# Reading a Minibinder Interface on Methylated-DNA–Protein-Cysteine Methyltransferase

The target is methylated-DNA–protein-cysteine methyltransferase from Cyanophyceae.

Target sequence: MHLTYTVATSTLGYLLIARTEKGICAVKLGDNQEELVALLKQGFPQAKIQAGESPSPEWVQTILNFIGGIEPHLDLPLDIRGTAFQMQVWQALQKIPYGETRTYAEIAQEIGKPKAVRAVGSACGANPVALVVPCHRVLRSDGKLGGYEWGLTRKKKLLEIEKNNANQC

Starting design: MTLAEARRVYEVFQEPGAGASPEAREEFREAYESPDPVEGIRRLLREREEDADDPDLPENYRARIRFYLDLLRRRQ

Predicted complex (target, then binder):
């Protein structure tokens, strides 16, 4: 497998975007570029990973515009891999509209496994493609944020951006 | 359970590759940072007993929950 990636600066810190020939396979957020690249290598240990100005300047800019609250839709091609359960969860996440949220329990119900609430949370944390697969839109039933692989501060900021911009549609 | 043991439980669930979700990592951190870390960690482990048997959770996470629950039972 061959991956290319680029790192861009955003208002949420560094944004790492990686792709295969089929589509985006990783989106990561953080404060240290080398750590993000190390995480990418850890997630794809048998891949040939190459830095570049591609994957696609359009995809990078679309994601940056999404972070900036300008572009509410991330209809980008994906190349996501996971267990059958993870794929079910991630597909359900992609149905959550911009500016809306769901609970972990609601996602568990939707995929036909109402008792798997904590496992849904685990699958959300394993999401390889932040933002495009919107795991930031899933909350606890008590309204608390729960977790976010890229930090609760970023999760809160994303939700605020989406709430503000959904009201202007 | 001693304070040193409670700290070790917290640290184990923070480790990369431990299989704990971001939410689970936050739960253990909050328990350890509570006013009574020993009771916080003990209570959380008991509340997570069902996680040890959930096949949709990572194996290494389940094994660690099971290990520390067994440890608590032997000490009680």
């Amino acid at each position: 497998m061959h991956l290319t990636y680029t790192v861009a600066t955003s208002t949420l810190g560094y944004l790492l975007i990686a792709r295969t020939e089929k589509g985006i396979c990783a989106v990561k957020l953080g404060d240290n570029q080398e750590e993000l690249v190390a995480l990418l290598k850890q997630g794809f240990p048998q891949a040939k990973i190459q830095a570049g100005e591609s994957p696609s300047p359009e995809w990078v800019q679309t994601i940056l515009n999404f972070i900036g609250g300008i572009e509410p839709h991330l209809d980008l091609p994906l190349d996501i891999r996971g267990t059958a359960f993870q794929m079910q969860v991630w597909q359900a996440l992609q149905k959550i509209p911009y500016g809306e949220t769901r609970t972990y329990a609601e996602i568990a119900q939707e995929i036909g496994k109402p008792k798997a609430v904590r496992a849904v949370g685990s699958a959300c944390g394993a999401n390889p493609v932040a933002l495009v697969v919107p795991c930031h839109r899933v909350l606890r039933s008590d309204g608390k944020l729960g977790g976010y692989e890229w930090g609760l501060t970023r999760k809160k900021k994303l939700l605020e951006i989406e709430k503000n911009n959904a009201n202007q549609c | 359970m001693t304070l040193a043991e409670a700290r070790r439980v917290y640290e184990v669930f923070q480790e990369p590759g431990a299989g704990a979700s971001p939410e689970a990592r936050e739960e253990f951190r909050e328990a350890y940072e509570s006013p009574d870390p020993v009771e916080g960690i003990r209570r959380l482990l008991r509340e997570r007993e069902e996680d040890a048997d959930d096949p949709d959770l990572p194996e290494n996470y389940r094994a660690r929950i099971r290990f520390y629950l067994d440890l608590l039972r032997r000490r009680q």

Every structure here is a computed model, and every verdict on binding comes from a predicted interface score, not from a measurement.

## 1. E27→D

The first candidate carries E27→D, in the binder's helix 2. The mutation is predicted to be advantageous, so D27 is carried forward into the working design.

In the starting design, E27 forms a salt bridge with the target's R118. The shorter D27 pairs with a different target arginine, R140. Elsewhere, the backbone of the binder's E47 gains a hydrogen bond to R118. Both side chains are acidic and both find an arginine, so the gain probably reflects the new arrangement of contacts rather than any new kind of chemistry.

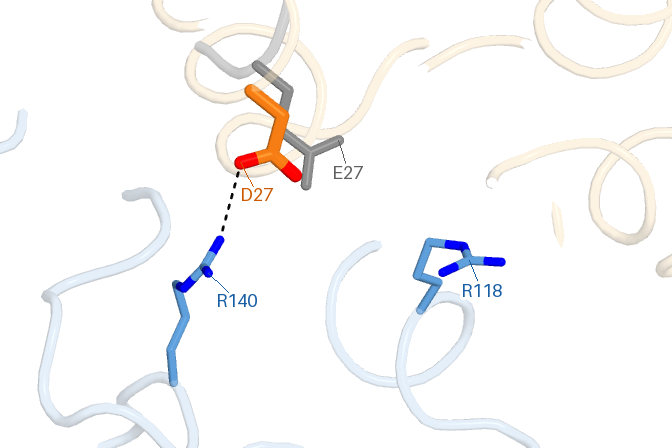
Close-up of E27→D, with the old side chain in gray, the new one in orange, and the target's R118 and R140 in blue. In every panel, a dashed line is a polar contact in that particular model; the discussion ignores those that don't recur across predictions.

## 2. E26→M

The next candidate changes E26→M, one position earlier in helix 2. By the score it is far inferior, and the working design keeps E26.

E26 rests against the target's L152. Methionine might look like a natural partner for a leucine, yet the model finds no reliable placement for this variant. One possible reason is the lost negative charge, since this part of the target also carries basic residues such as R140 and K144. The contacts of E26 alone do not settle the matter.

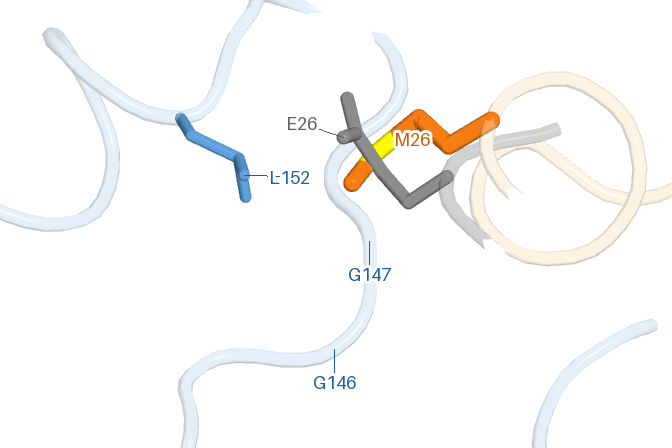
Close-up of E26→M, with the target's G146, G147 and L152.

## 3. R48→P

Here the mutation is R48→P, in the binder's helix 3. Predicted binding is greatly reduced, and R48 stays.

R48 lies against the target's R118, an awkward pairing because both side chains are positively charged. Proline removes that charge, but the modelled complex loses its dependable pose. Proline fits poorly within a helix, so a disturbed helix 3 is a plausible cause.

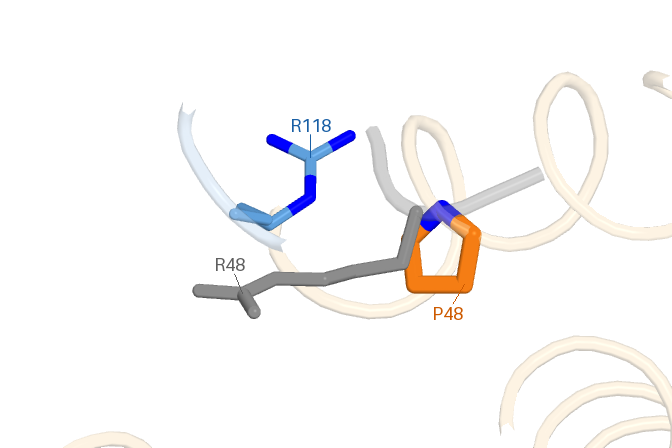
Close-up of R48→P, with the variant laid onto the earlier design's pose and the target's R118 shown.

## 4. E26→F

This candidate returns to position 26 with E26→F. It ranks worse than the working design, though not as drastically as the methionine variant, and it is set aside.

The contact between E26 and the target's L152 disappears, and F26 settles into no lasting contact of its own. A large aromatic side chain gains little if it finds no surface to cover, and this one also gives up the acid's negative charge. Either could contribute to the lower rank.

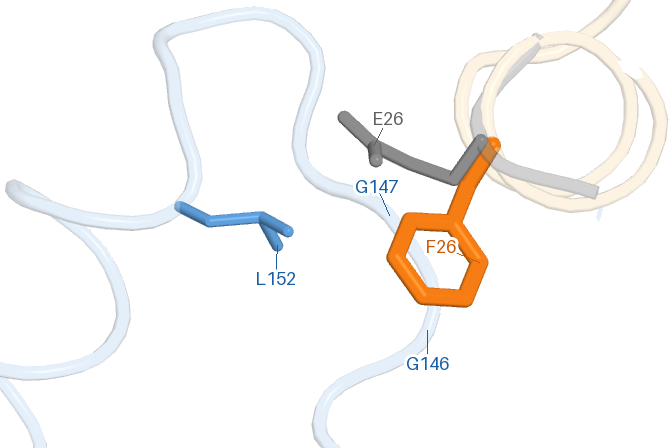
Close-up of E26→F, with the target's G146, G147 and L152.

## 5. R48→K

The mutation R48→K swaps one basic side chain for another in helix 3. The candidate is much less likely to bind, by the model, and the working design is unchanged.

Lysine keeps the positive charge facing the target's R118, so the unfavorable pairing is not relieved. That explains why no gain would be expected, but not why so mild a swap costs the model its confident placement. The contacts leave the size of the drop unexplained.

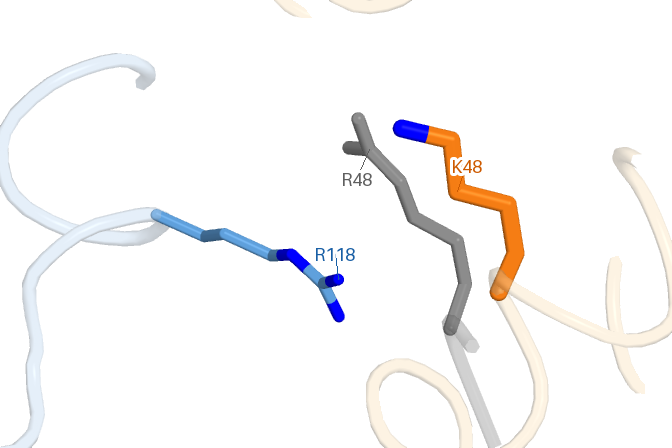
Close-up of R48→K, with the target's R118.

## 6. P22→N

P22→N alters the start of helix 2. It is predicted to be severely damaging, and P22 is retained.

P22 touches a cluster of target residues: G125, G147, Y148 and E149. With asparagine there, the model no longer commits to a binding pose. Asparagine is polar where proline is compact and largely nonpolar, so it is probably a poorer match for a surface that includes two glycines and a tyrosine.

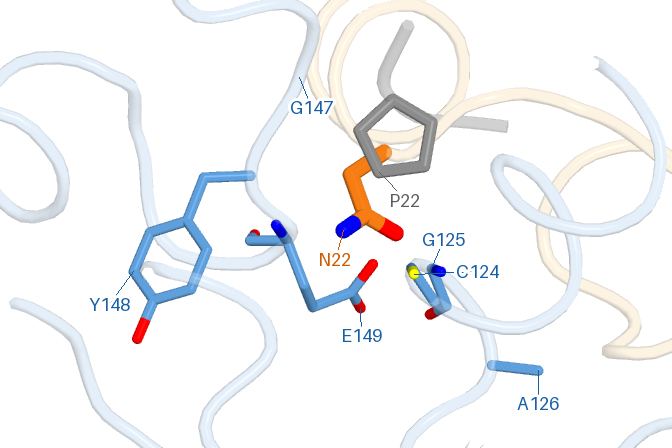
Close-up of P22→N, with the target's C124, G125, A126, G147, Y148 and E149.

## 7. P22→Y

The same position now receives a large aromatic residue, P22→Y. This candidate also ranks far worse, and P22 remains in the working design.

The target residues at stake are again G125, G147, Y148 and E149, and again no trustworthy pose emerges. Tyrosine could in principle stack on an aromatic neighbor such as Y148, but it is much bulkier than proline. Its size is the likeliest problem at a site where the smaller ring already fits closely.

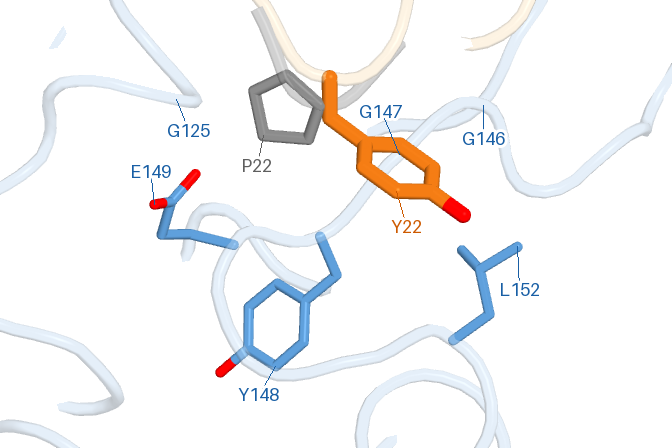
Close-up of P22→Y, with the target's G125, G146, G147, Y148, E149 and L152.

## 8. S21→N

S21→N falls in the loop just before helix 2. Predicted binding is sharply reduced, so the working design keeps S21.

S21 makes one modest contact, with the target's S122. Asparagine is also polar and only somewhat larger, yet the model cannot place the variant with confidence. Nothing in the contacts explains so large a loss from so small a change.

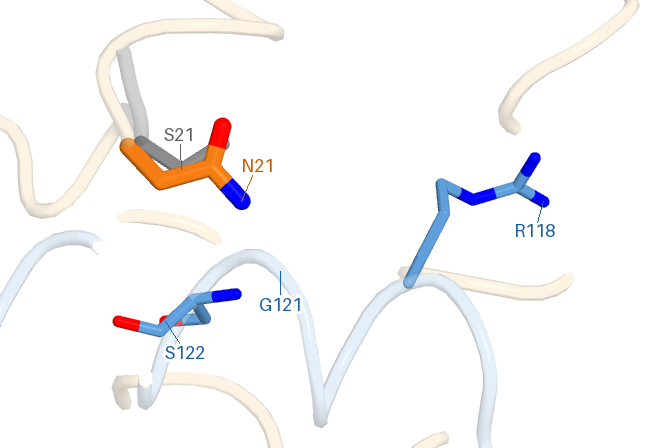
Close-up of S21→N, with the target's R118, G121 and S122.

## 9. D51→Y

In helix 3, this candidate carries D51→Y. The mutation is predicted to be highly damaging and is not kept.

D51 both touches the target's R118 and forms a salt bridge with it. Tyrosine has no negative charge with which to replace that bridge, and the variant has no convincing modelled pose. Loss of the charge pairing is the simplest explanation.

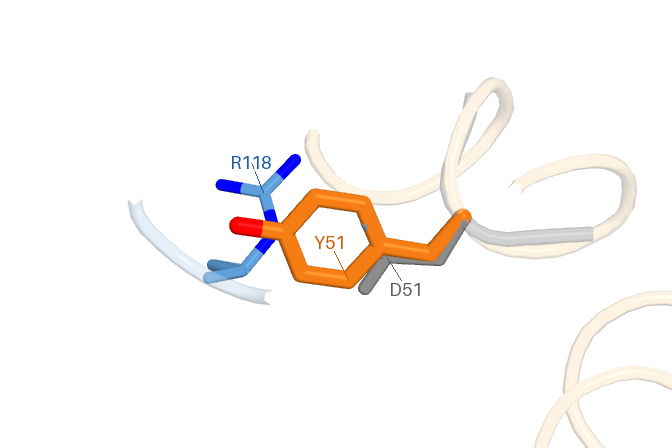
Close-up of D51→Y, with the variant laid onto the earlier design's pose and the target's R118 shown.

## 10. E23→S

The mutation E23→S shortens a side chain in helix 2. By the score the candidate is far inferior, and E23 stays in place.

In the working design, E23 lies against the target's G146. Serine is smaller and uncharged, so it offers less surface and no partner for nearby basic groups such as R140. The model gives this variant no well-defined placement, which suggests that E23 matters more than its single contact implies.

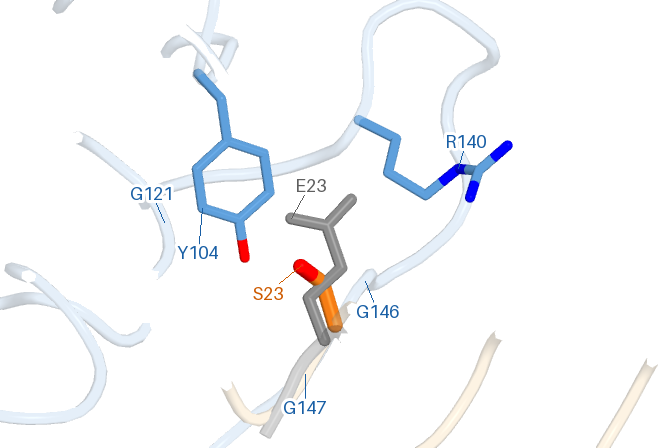
Close-up of E23→S, with the variant laid onto the earlier design's pose and the target's Y104, G121, R140, G146 and G147 shown.

## 11. R48→F

Position 48 is tried once more, this time as R48→F. The candidate is superior by the score, and F48 joins D27 in the working design.

F48 makes only a glancing contact with the target's R118, but it no longer sets a positive charge against it. Relief of that repulsion is a reasonable inference, and it agrees with lysine, which keeps the charge, bringing no benefit here.

The whole binder also shifts. E23 gains a hydrogen bond to the target's Y104 and new contacts with Y104 and G121, while giving up G146. S21 loses its contact with S122, and R25 loses a salt bridge with E149. The improvement therefore belongs to the mutation together with the new pose, not to the phenylalanine's own contacts alone.

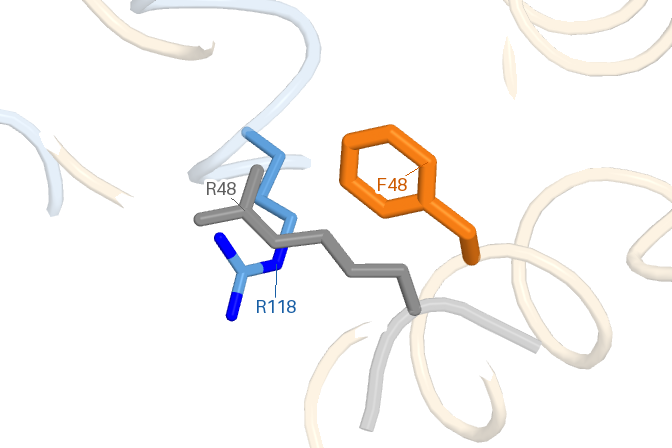
Close-up of R48→F, with the target's R118.

## 12. N60→D

This candidate changes N60→D, in the binder's helix 4. It ranks better, and D60 is carried forward.

N60 touches the target's T83. D60 keeps that contact and adds a hydrogen bond to the same threonine. Two salt bridges also appear elsewhere: R25 with the target's E149, and D51 with R118. The local hydrogen bond is a likely contributor, but the contacts cannot separate its share from that of the distant bridges.

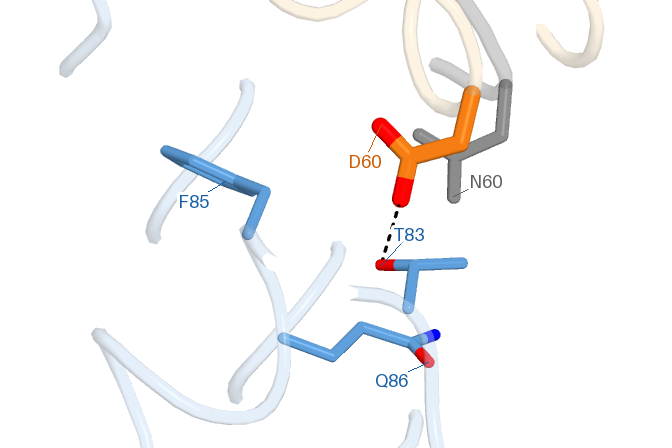
Close-up of N60→D, with the target's T83, F85 and Q86.

## 13. Y61→W

Y61→W exchanges one aromatic residue for another in helix 4. Predicted binding is essentially unchanged, so the working design keeps Y61.

Both side chains cover the same three target residues: R118, A119 and S122. The salt bridge between D51 and R118 is lost in this model, yet the score hardly moves. The shared aromatic, mostly nonpolar character of the two residues probably accounts for the similarity.

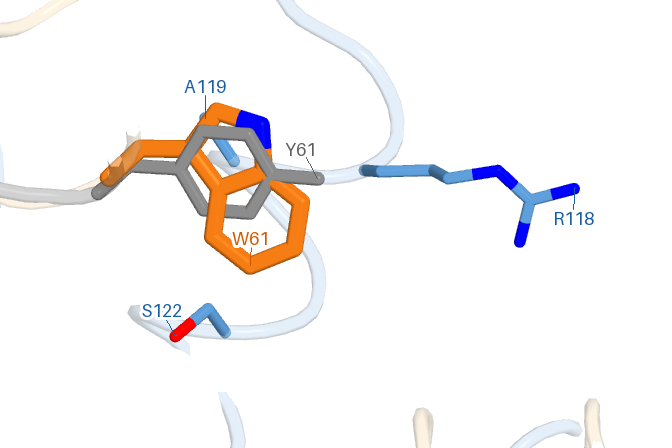
Close-up of Y61→W, with the target's R118, A119 and S122.

## 14. S21→F

The loop position 21 is revisited with S21→F. The mutation is predicted to be tolerated, with no meaningful change in rank, and it is not adopted.

S21 only grazes the target's S122, whereas F21 covers it more fully. The binder's R64 also gains hydrogen bonds to S122, through both its backbone and its side chain, and D27 forms a salt bridge with R140. Against this, R25 loses its bridge to E149. Gains and losses may roughly cancel.

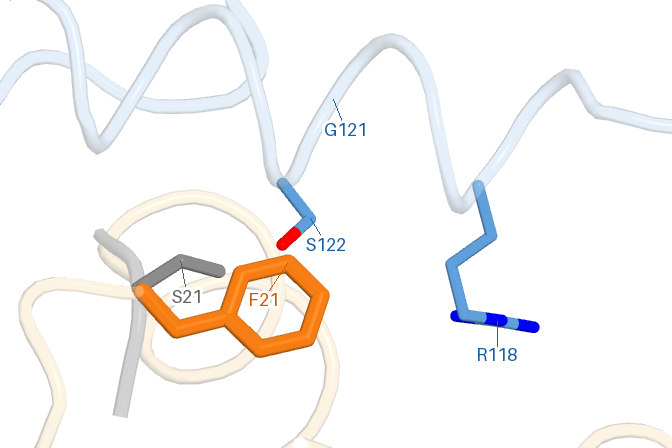
Close-up of S21→F, with the target's R118, G121 and S122.

## 15. D60→T

This candidate replaces the recently introduced aspartate, D60→T. It is less likely to bind, by the model, and D60 remains.

T60 still touches the target's T83 but loses the hydrogen bond that D60 makes. Threonine is polar, but it lacks a negative charge. The result fits the idea that the acid's hydrogen bond is useful here.

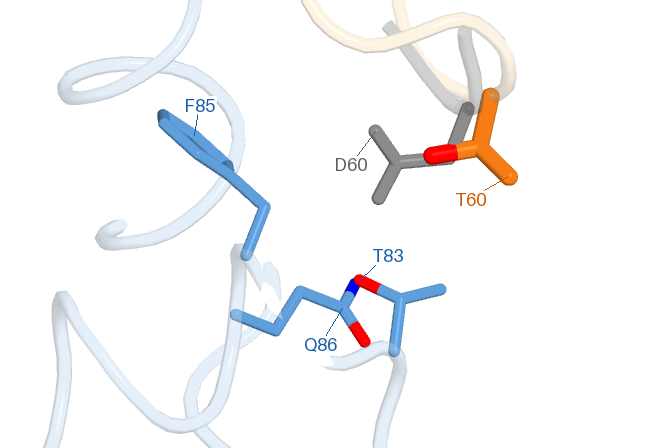
Close-up of D60→T, with the target's T83, F85 and Q86.

## 16. E26→D

The mutation E26→D shortens the acid in helix 2 while preserving its charge. The candidate ranks about level with the working design, which stays as it was.

E26 touches the target's G146 and L152. D26 keeps G146, loses L152 and gains a salt bridge with R140. Nearby, the binder's E30 now touches R140 but also sits close to D142, another negative charge. The new bridge may be offset by these other changes.

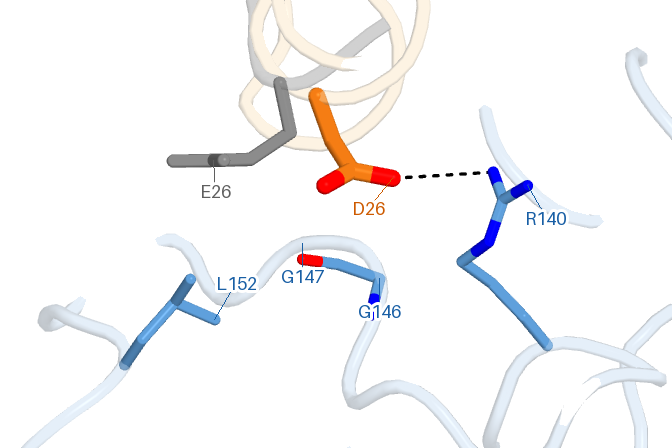
Close-up of E26→D, with the target's R140, G146, G147 and L152.

## The final design

The best design combines E27→D, R48→F and N60→D, and it ranks far better than the starting design.

Final design: MTLAEARRVYEVFQEPGAGASPEAREDFREAYESPDPVEGIRRLLREFEEDADDPDLPEDYRARIRFYLDLLRRRQ

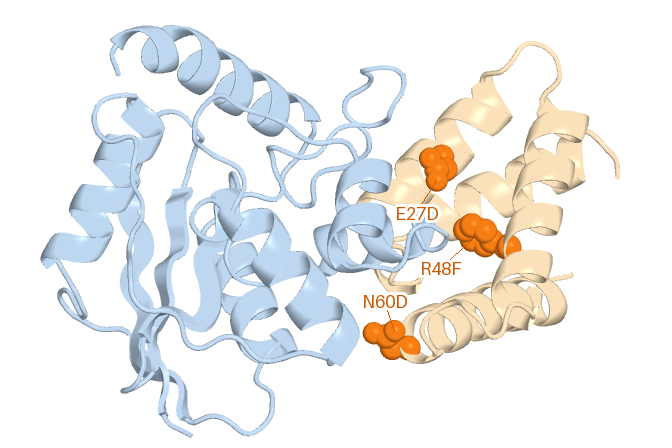
The whole final complex, with the target in pale blue, the binder in pale orange, and the side chains that differ from the start as orange spheres.

## What this target wants from a binder

The predictions favor acidic side chains facing the target's basic residues. In the final model, E47 and D51 pair with R118, E30 with R140 and K144, and D56 with K115. Replacing D51 with tyrosine is strongly disfavored. At position 26 either acid is accepted, while methionine and phenylalanine rank worse. D27 is preferred to glutamate, although its bridge to R140 is absent from the final model, so the reason remains uncertain.

Opposite R118, position 48 does best without a positive charge. Phenylalanine is favored there, but proline is not, so removing the charge is not enough by itself.

P22 calls for a compact, nonpolar residue against G125, G147, Y148 and E149; both asparagine and tyrosine do badly. E23 is worth keeping, as it reaches Y104, G121 and G147 in the final model, though serine was tried only before the pose shifted. Position 60 favors an aspartate that can hydrogen-bond to T83, and position 61 accepts either tyrosine or tryptophan over R118, A119 and S122.

Position 21 is harder to read. Serine and phenylalanine score alike, while asparagine fared badly in an earlier version of the design. The predictions advise against adding positive charge near R118, crowding the surface around P22, or giving up acids that face the target's basic residues.